Biochemist: The target is a phosphoesterase from Actinomycetota, possibly a single domain of it: MKRIDIISDTHGRLSRALLAEIKGADLVIHAGDLTSEADWDMLQNYGPIKAVLGNNDSFYNYDPPLKRLNTFEYEGLVFAVSHYREDLPVGAIDVGVCGHTHRARVAEQGRCLVVNPGSATSPRDSAKPSIARMYVEDGKVVSVDILRIASAWE

The starting minibinder is: QLTRTFTVRLPDGREVTVTVTVSRENGRYYSIVEITAPSPEALNAAYRASRADREAFRAEAERELDQ

A model of the two together, with the target as the first chain:
């Protein structure tokens, strides 16, 4: 069984607590609006990571570079990550990951599971900051949960 | 873990501190960079300006942590 931690819309505010929470994931996904080259560089140390550009990422020089859509296979599943939900190729994938809204949501669209982790730093759904945690095994999603994490950084 | 703080002077004369913490856990190195700056632009400028110092410290810290 593999653990995937999904975060988004961190807006330059990665914290020690957030990094500690995702530590030990087998894969980290970031659905955009990083708005910090330092945060991107720090995330490289927290596992294999897949990420995309969000609407506020235009003026940053990320290394390795990021695109607006990231499609990949992992543990027998086809994933796509896009900051905007409407840009996910849901007919061609098993798992879609998006962000932008700062509102956590897990929904099925046909056979595709679509996950928005909400904002790990700036939620808009009147709740604490959130991440999504997914477990996969034998080419299947075993579970996906929205985890509310401590706020009050900076 | 090892921690070092750098002072960076921005073009507008303001000083920004950049704090780097390096740790090792389960054979893997982690680096945390903390910058308090008045804007995203100032934060990125301080991050870019501190690169040589941060890279030198990280290499030093990794050698120390291997012992």
């Amino acid at each position: 069984m593999k653990r995937i931690d999904i975060i988004s819309d961190t807006h330059g505010r990665l914290s020690r607590a957030l990094l500690a929470e995702i530590k030990g994931a087998d894969l980290v996904i970031h659905a955009g609006d990083l708005t910090s080259e330092a945060d991107w560089d720090m995330l490289q140390n927290y596992g294999p990571i897949k990420a995309v550009l969000g609407n506020n990422d235009s003026f940053y020089n990320y290394d390795p570079p990021l695109k607006r859509l990231n499609t990949f296979e992992y543990e027998g599943l086809v994933f796509a990550v896009s900051h905007y939900r409407e840009d996910l190729p849901v007919g061609a994938i098993d798992v879609g990951v998006c962000g932008h809204t700062h509102r956590a949501r897990v929904a099925e669209q046909g056979r595709c599971l679509v996950v928005n982790p909400g904002s790990a730093t700036s939620p808009r759904d009147s709740a604490k900051p959130s991440i999504a945690r997914m477990y996969v095994e034998d080419g299947k999603v075993v579970s996906v949960d929205i985890l509310r994490i401590a706020s009050a950084w900076e | 873990q090892l921690t070092r703080t750098f002072t960076v002077r921005l073009p507008d004369g303001r000083e920004v501190t950049v704090t780097v913490t390096v740790s090792r856990e389960n054979g893997r190195y982690y680096s945390i960079v903390e910058i308090t700056a008045p804007s995203p632009e100032a934060l990125n400028a301080a991050y870019r300006a501190s690169r040589a110092d941060r890279e030198a410290f990280r290499a030093e810290a990794e050698r120390e942590l291997d012992q």

Structural biologist: All structures and binding outcomes here come from computation, not from experimental measurement.

Biochemist: The first candidate carries Y47F, in the binder's helix. What does the tyrosine do, and what happens without it?

Structural biologist: Tyr47 rests against the target's Glu37, Ala38 and Asp41, and hydrogen-bonds to Asp41. Predicted affinity decreases, and the variant cannot be placed reliably on the target. Phenylalanine keeps the ring but lacks the hydroxyl, so the bond to Asp41 probably matters.

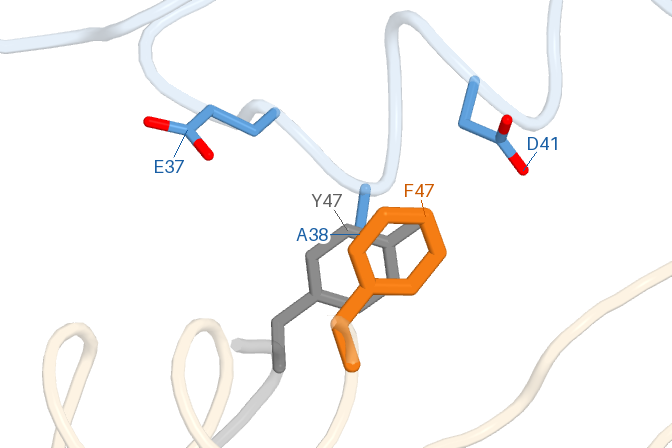
Y47F beside the target's Glu37, Ala38 and Asp41, with the old side chain in gray, the new one in orange and target residues in blue. Each close-up shows one of several predicted models, with close polar atoms joined by dashes; the text follows the consensus of the predictions, so the two can differ.

Biochemist: What about S31A, in the third strand?

Structural biologist: Ser31 only grazes the target's Met42 and Asn45. The candidate ranks about level with the parent, the best design so far, which stays. Alanine makes the same faint contacts, suggesting that the serine hydroxyl adds little.

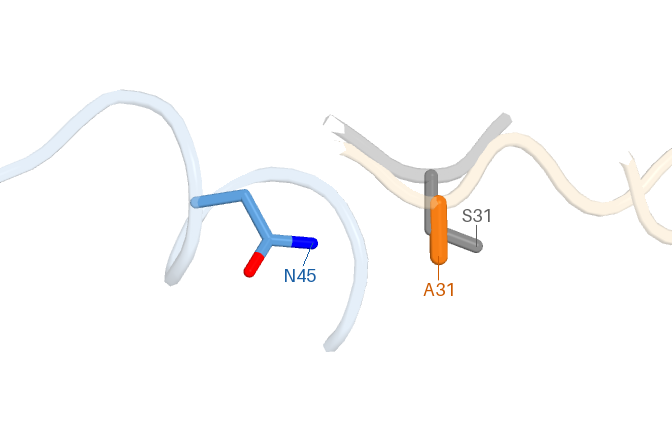
S31A near the target's Asn45.

Biochemist: E34D shortens an acidic side chain on that strand. How does it fare?

Structural biologist: Glu34 lies against the target's Arg16 and forms a salt bridge with it. The mutation is computed to be unfavorable, and no dependable binding arrangement emerges. Aspartate keeps the charge but is one methylene shorter, so it may struggle to reach the arginine.

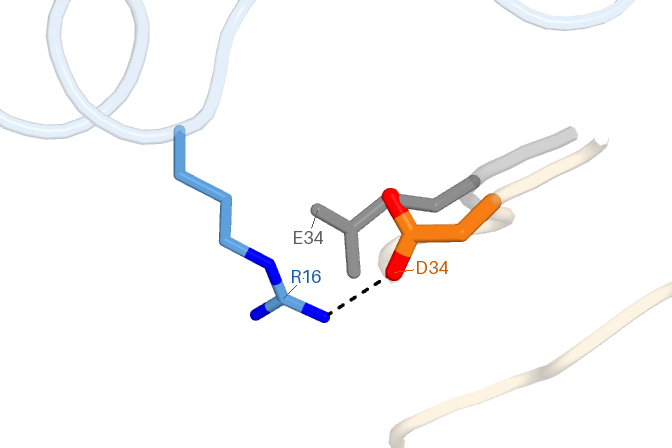
E34D with the target's Arg16.

Biochemist: And if position 31 becomes proline, S31P?

Structural biologist: The parent still has serine there, just brushing the target's Met42 and Asn45. This mutation is predicted to improve binding, and the candidate becomes the parent. Pro31 sits snugly against Asn45. Proline often disrupts strands, but here its ring may supply a contact surface while restraining the backbone.

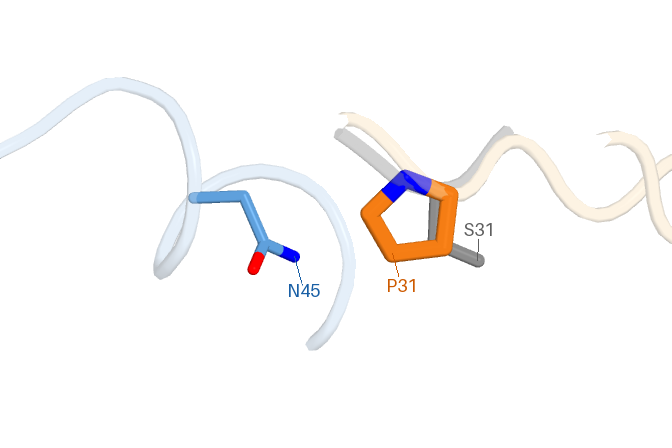
S31P next to the target's Asn45.

Biochemist: What does I32E do, one residue along?

Structural biologist: Ile32 nestles against the target's Arg16, Leu19 and Met42. Predicted affinity decreases sharply, and the complex cannot be modelled with confidence. Although Arg16 offers a positive charge, leucine and methionine make this patch largely hydrophobic, and burying a carboxylate there is probably costly.

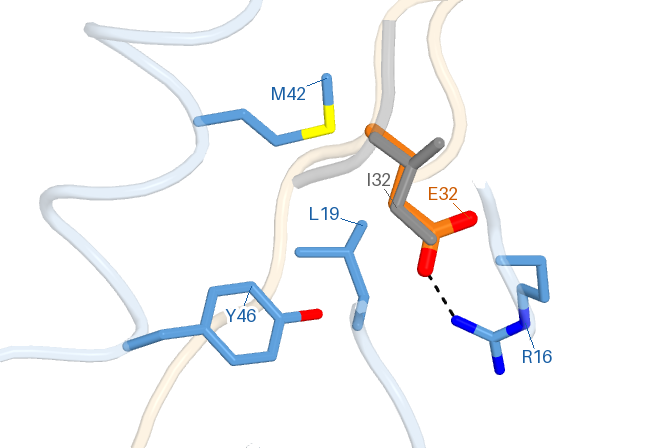
I32E among the target's Arg16, Leu19, Met42 and Tyr46.

Biochemist: How does P31V compare with the parent?

Structural biologist: It replaces the proline that leans on the target's Asn45. The candidate ranks worse, so Pro31 stays. Valine only skims Met42 and Asn45, as serine and alanine do. Since valine is nonpolar and well suited to strands, the benefit seems specific to proline's shape or rigidity.

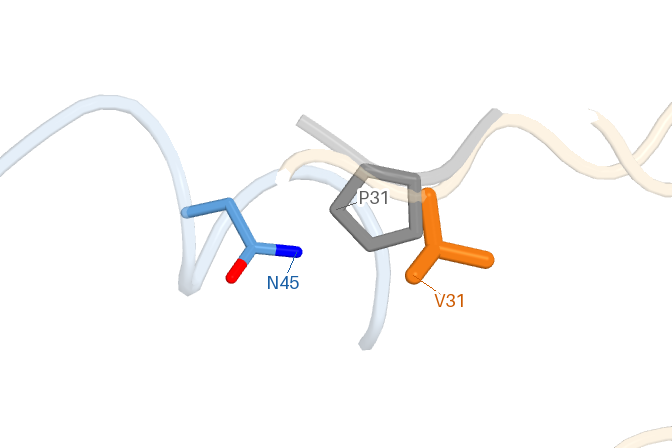
P31V beside the target's Asn45.

Biochemist: Y29K is also in the third strand. What is the result?

Structural biologist: Tyr29 has only a glancing contact with the target's Asn45. The mutation is computed to be strongly unfavorable, leaving the binder's placement uncertain. So small a contact does not explain this; the ring may instead support the binder's own fold.

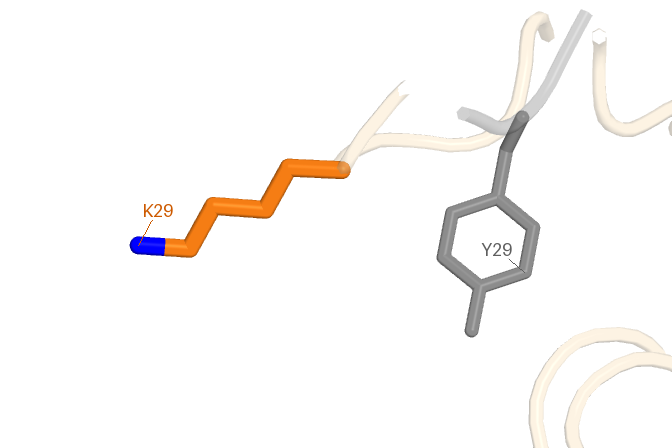
Y29K, with the variant laid onto the parent's pose and no target residue close enough to draw.

Biochemist: What happens with R28L, just before it?

Structural biologist: Arg28 hydrogen-bonds to the backbone of the target's Asn45. Leucine is predicted to impair binding. It makes no consistent contact with the target, and the binder shifts position. A leucine side chain cannot donate a hydrogen bond, so a tether at this edge is probably lost.

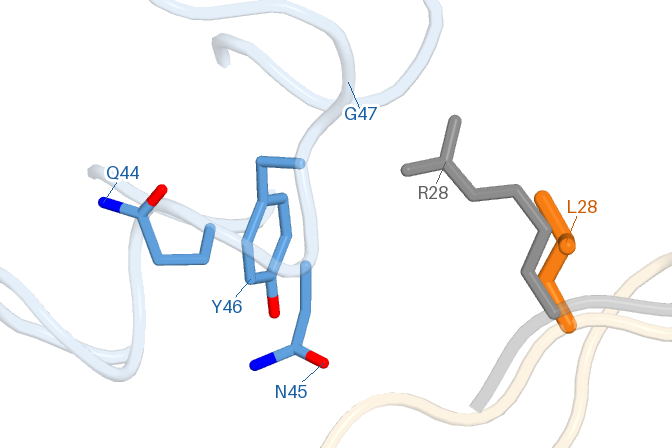
R28L near the target's Gln44, Asn45, Tyr46 and Gly47.

Biochemist: And methionine at position 29, Y29M?

Structural biologist: Again the starting point is Tyr29, in marginal contact with the target's Asn45. Predicted affinity decreases, though less than with lysine. Met29 keeps that marginal contact, so the interface offers no explanation. A nonpolar chain may partly replace the ring's structural role, where a charged one does so poorly.

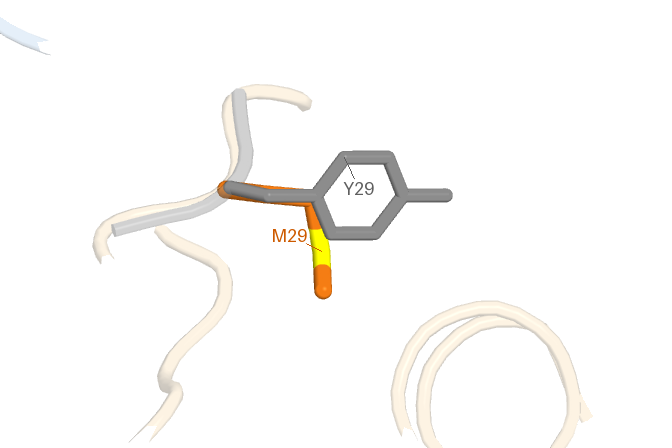
Y29M, with no target residue close enough to draw.

Biochemist: R24K is in the second strand. What does it change?

Structural biologist: Arg24 has no lasting contact with the target. Predicted affinity is essentially unchanged, and the parent is kept. Lysine likewise stays clear of the target and preserves the charge, which probably makes the swap neutral.

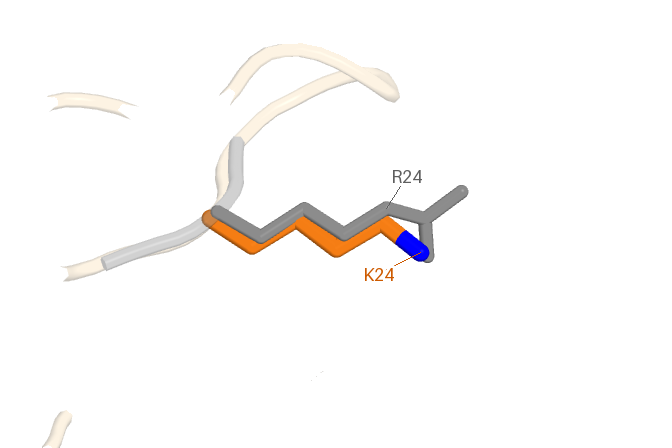
R24K, with no target residue near enough to be shown.

Biochemist: Y30W puts a larger ring on the third strand. How does that rank?

Structural biologist: In this parent, Tyr30 lies against the target's Lys23 and Tyr46. The candidate ranks far worse, with no trustworthy model of the complex. Tryptophan is still aromatic, but its double ring may not fit the space that tyrosine occupies.

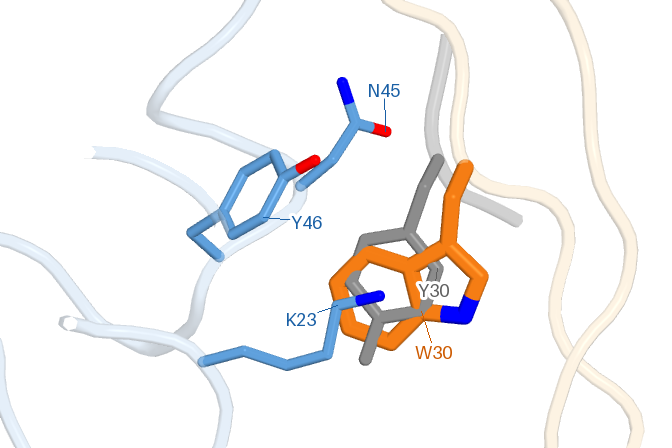
Y30W with the target's Lys23, Asn45 and Tyr46.

Biochemist: Back in the helix, what about R48H?

Structural biologist: Arg48 forms a salt bridge with the target's Glu37. The mutation is computed to be unfavorable. His48 still reaches Glu37, but through a hydrogen bond. Histidine is shorter and mostly uncharged at neutral pH, so the lost charge pairing is the likely cost.

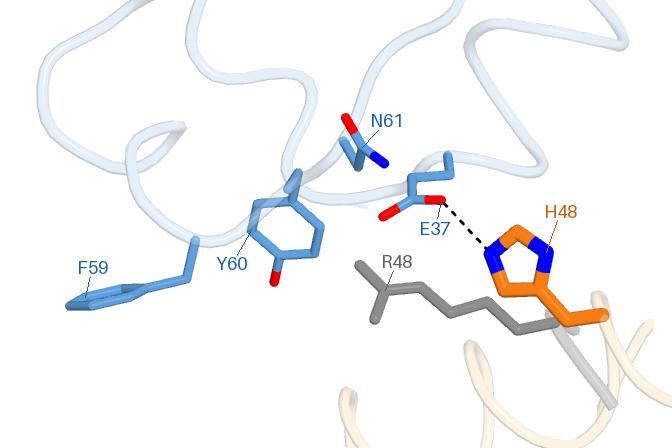
R48H near the target's Glu37, Phe59, Tyr60 and Asn61.

Biochemist: Y47F comes up again, now on the Pro31 parent. What is the outcome?

Structural biologist: Tyr47 still contacts the target's Glu37, Ala38 and Asp41, with its hydrogen bond to Asp41. This time predicted affinity decreases steeply, and again no reliable placement is found. The same direction in both backgrounds strengthens the inference that this acidic surface needs the hydroxyl.

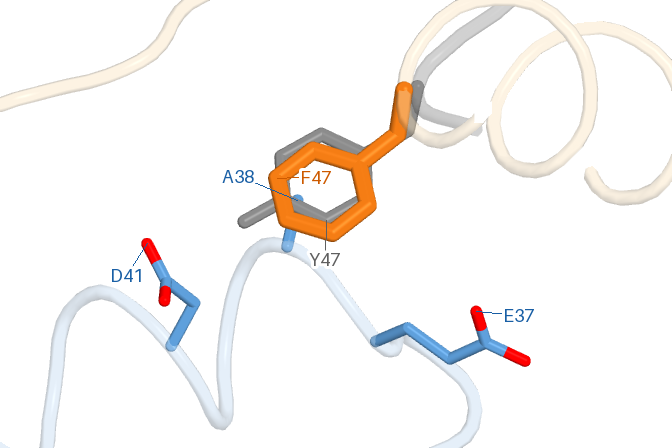
Y47F in the Pro31 background, beside the target's Glu37, Ala38 and Asp41.

Biochemist: What does R58Q do, farther along the helix?

Structural biologist: In the parent, Arg58 hydrogen-bonds to the target's Asn45. The candidate ranks better and takes over as parent, carrying Pro31 and Gln58. The glutamine has no persistent contact with the target, so the contacts do not account for the gain. Evidently a modelled hydrogen bond can be dispensable.

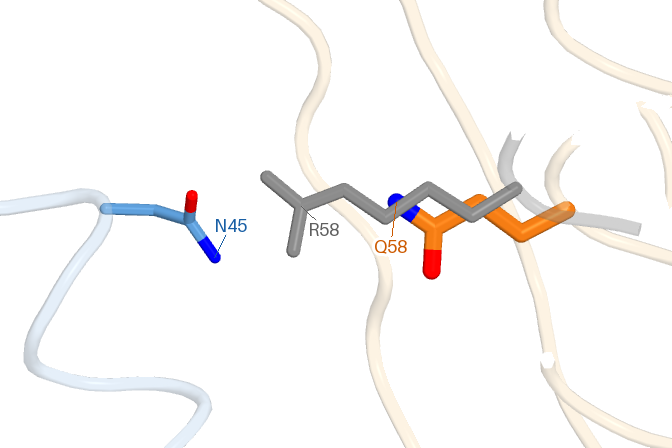
R58Q with the target's Asn45.

Biochemist: How about E25D, in the second strand?

Structural biologist: Glu25 makes a salt bridge with the target's Lys23. The mutation is computed to be about neutral, so glutamate stays. Asp25 keeps the bridge and also rests against the lysine. Unlike position 34, this site seems to accept either length, perhaps because the flexible lysine can adjust.

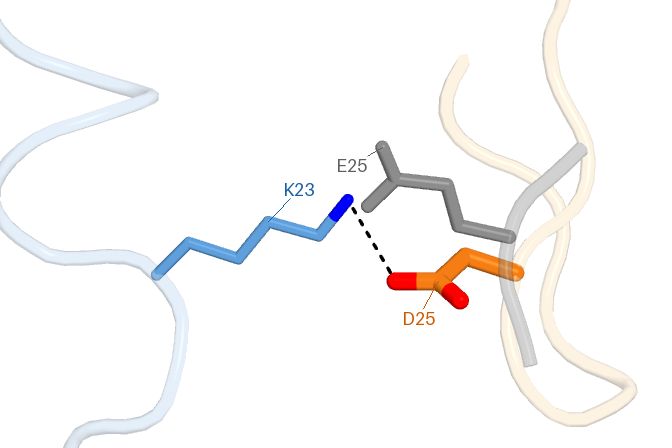
E25D beside the target's Lys23.

Biochemist: N44D exchanges an amide for an acid in the helix. What follows?

Structural biologist: The binder's Asn44 hydrogen-bonds to the target's Glu37 and fits against both Glu37 and Tyr60. Aspartate is predicted to impair binding severely, and the docking becomes uncertain. It is nearly the same size, but it removes a hydrogen-bond donor and sets a negative charge beside Glu37, probably causing repulsion.

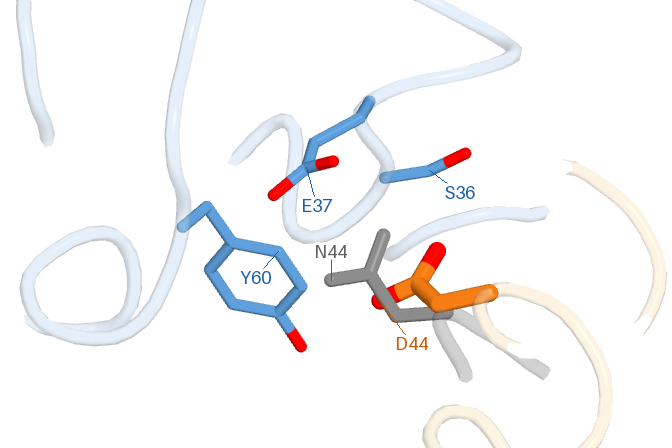
N44D with the target's Ser36, Glu37 and Tyr60.

Biochemist: And its neighbor, with L43S?

Structural biologist: Leu43 makes only slight contact with the target's Ser36. Predicted affinity increases, and this becomes the parent, with Ser43 joining Pro31 and Gln58. Serine has no stable target contact itself, but the binder's Asn44 gains a hydrogen bond to the backbone of the target's Glu37, one also seen in the starting design. The smaller side chain may let this part of the helix settle more closely.

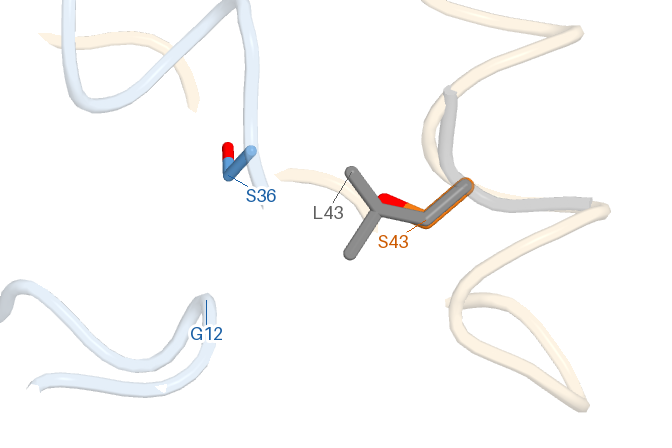
L43S near the target's Gly12 and Ser36.

Biochemist: What happens when position 30 turns acidic, with Y30E?

Structural biologist: Tyr30 now lies against the target's Lys23, Asn45 and Tyr46. The candidate ranks much worse. Glu30 forms a salt bridge with Lys23 but loses the ring's close packing, and the charge pair apparently cannot compensate. Together with the tryptophan result, this suggests that the site wants a ring of tyrosine's size.

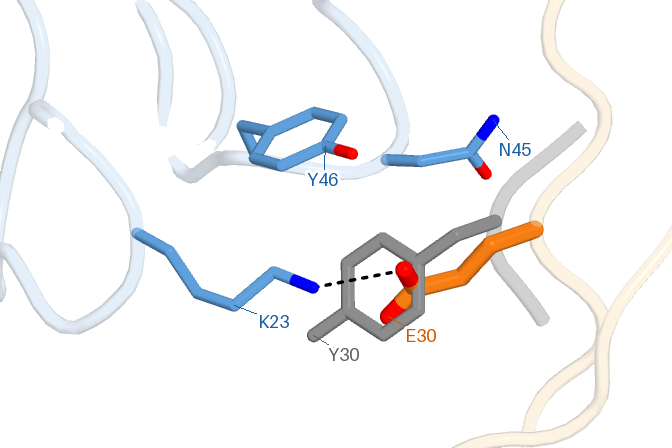
Y30E among the target's Lys23, Asn45 and Tyr46.

Biochemist: How does E25D fare on the Ser43 parent?

Structural biologist: Glu25 is still paired with the target's Lys23. Once more the ranking hardly moves, and the parent stands. Asp25 retains the salt bridge, consistent with either acid serving here.

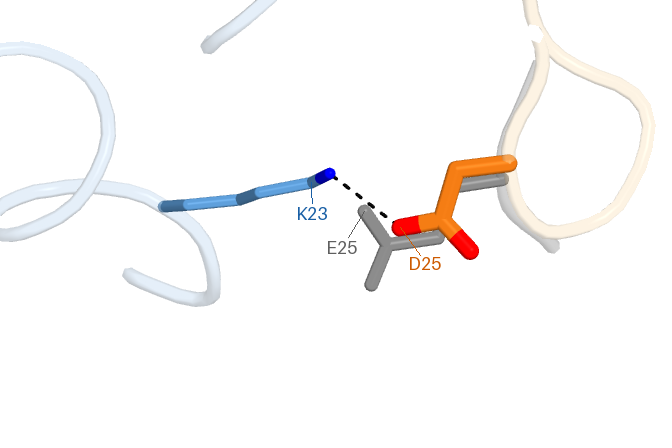
E25D in the Ser43 background, with the target's Lys23.

Biochemist: Which design is best overall?

Structural biologist: The one combining S31P, R58Q and L43S. It ranks far better than the start, and its interface is predicted with confidence. Its sequence is: QLTRTFTVRLPDGREVTVTVTVSRENGRYYPIVEITAPSPEASNAAYRASRADREAFQAEAERELDQ

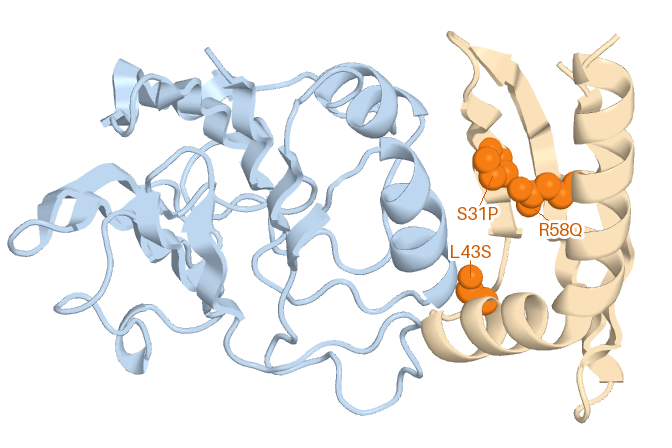
The whole final complex, with the target in pale blue, the binder in pale orange and the side chains that differ from the start as orange spheres.

Biochemist: So what does this target want from a binder?

Structural biologist: On the binder's strands, the predictions favor a hydrophobic Ile32 against the target's Arg16, Leu19 and Met42, and Tyr30 against its Lys23, Asn45 and Tyr46. Polar contacts surround them. The binder's Glu34 pairs with Arg16 and appears to need its full length, while either acid at position 25 serves Lys23. The binder's Arg28 hydrogen-bonds to the target backbone at Asn45 and Gly47. Its Thr21 also bonds to Arg16, though no candidate tests that contact.

On the helix, the predictions favor hydrogen-bond donors and positive charge facing the target's acids: a neutral Asn44 and a charged Arg48 for Glu37, and Tyr47 with its hydroxyl for Asp41.

The computed gains come from the margins of this interface, with proline at binder position 31, serine at 43 and glutamine at 58. Tyr29 is also worth keeping despite its minimal contact. The predictions argue against an acid at 30, 32 or 44, a bulkier ring at 30, a shorter acid at 34, and giving up the arginines at 28 and 48 or the hydroxyl at 47.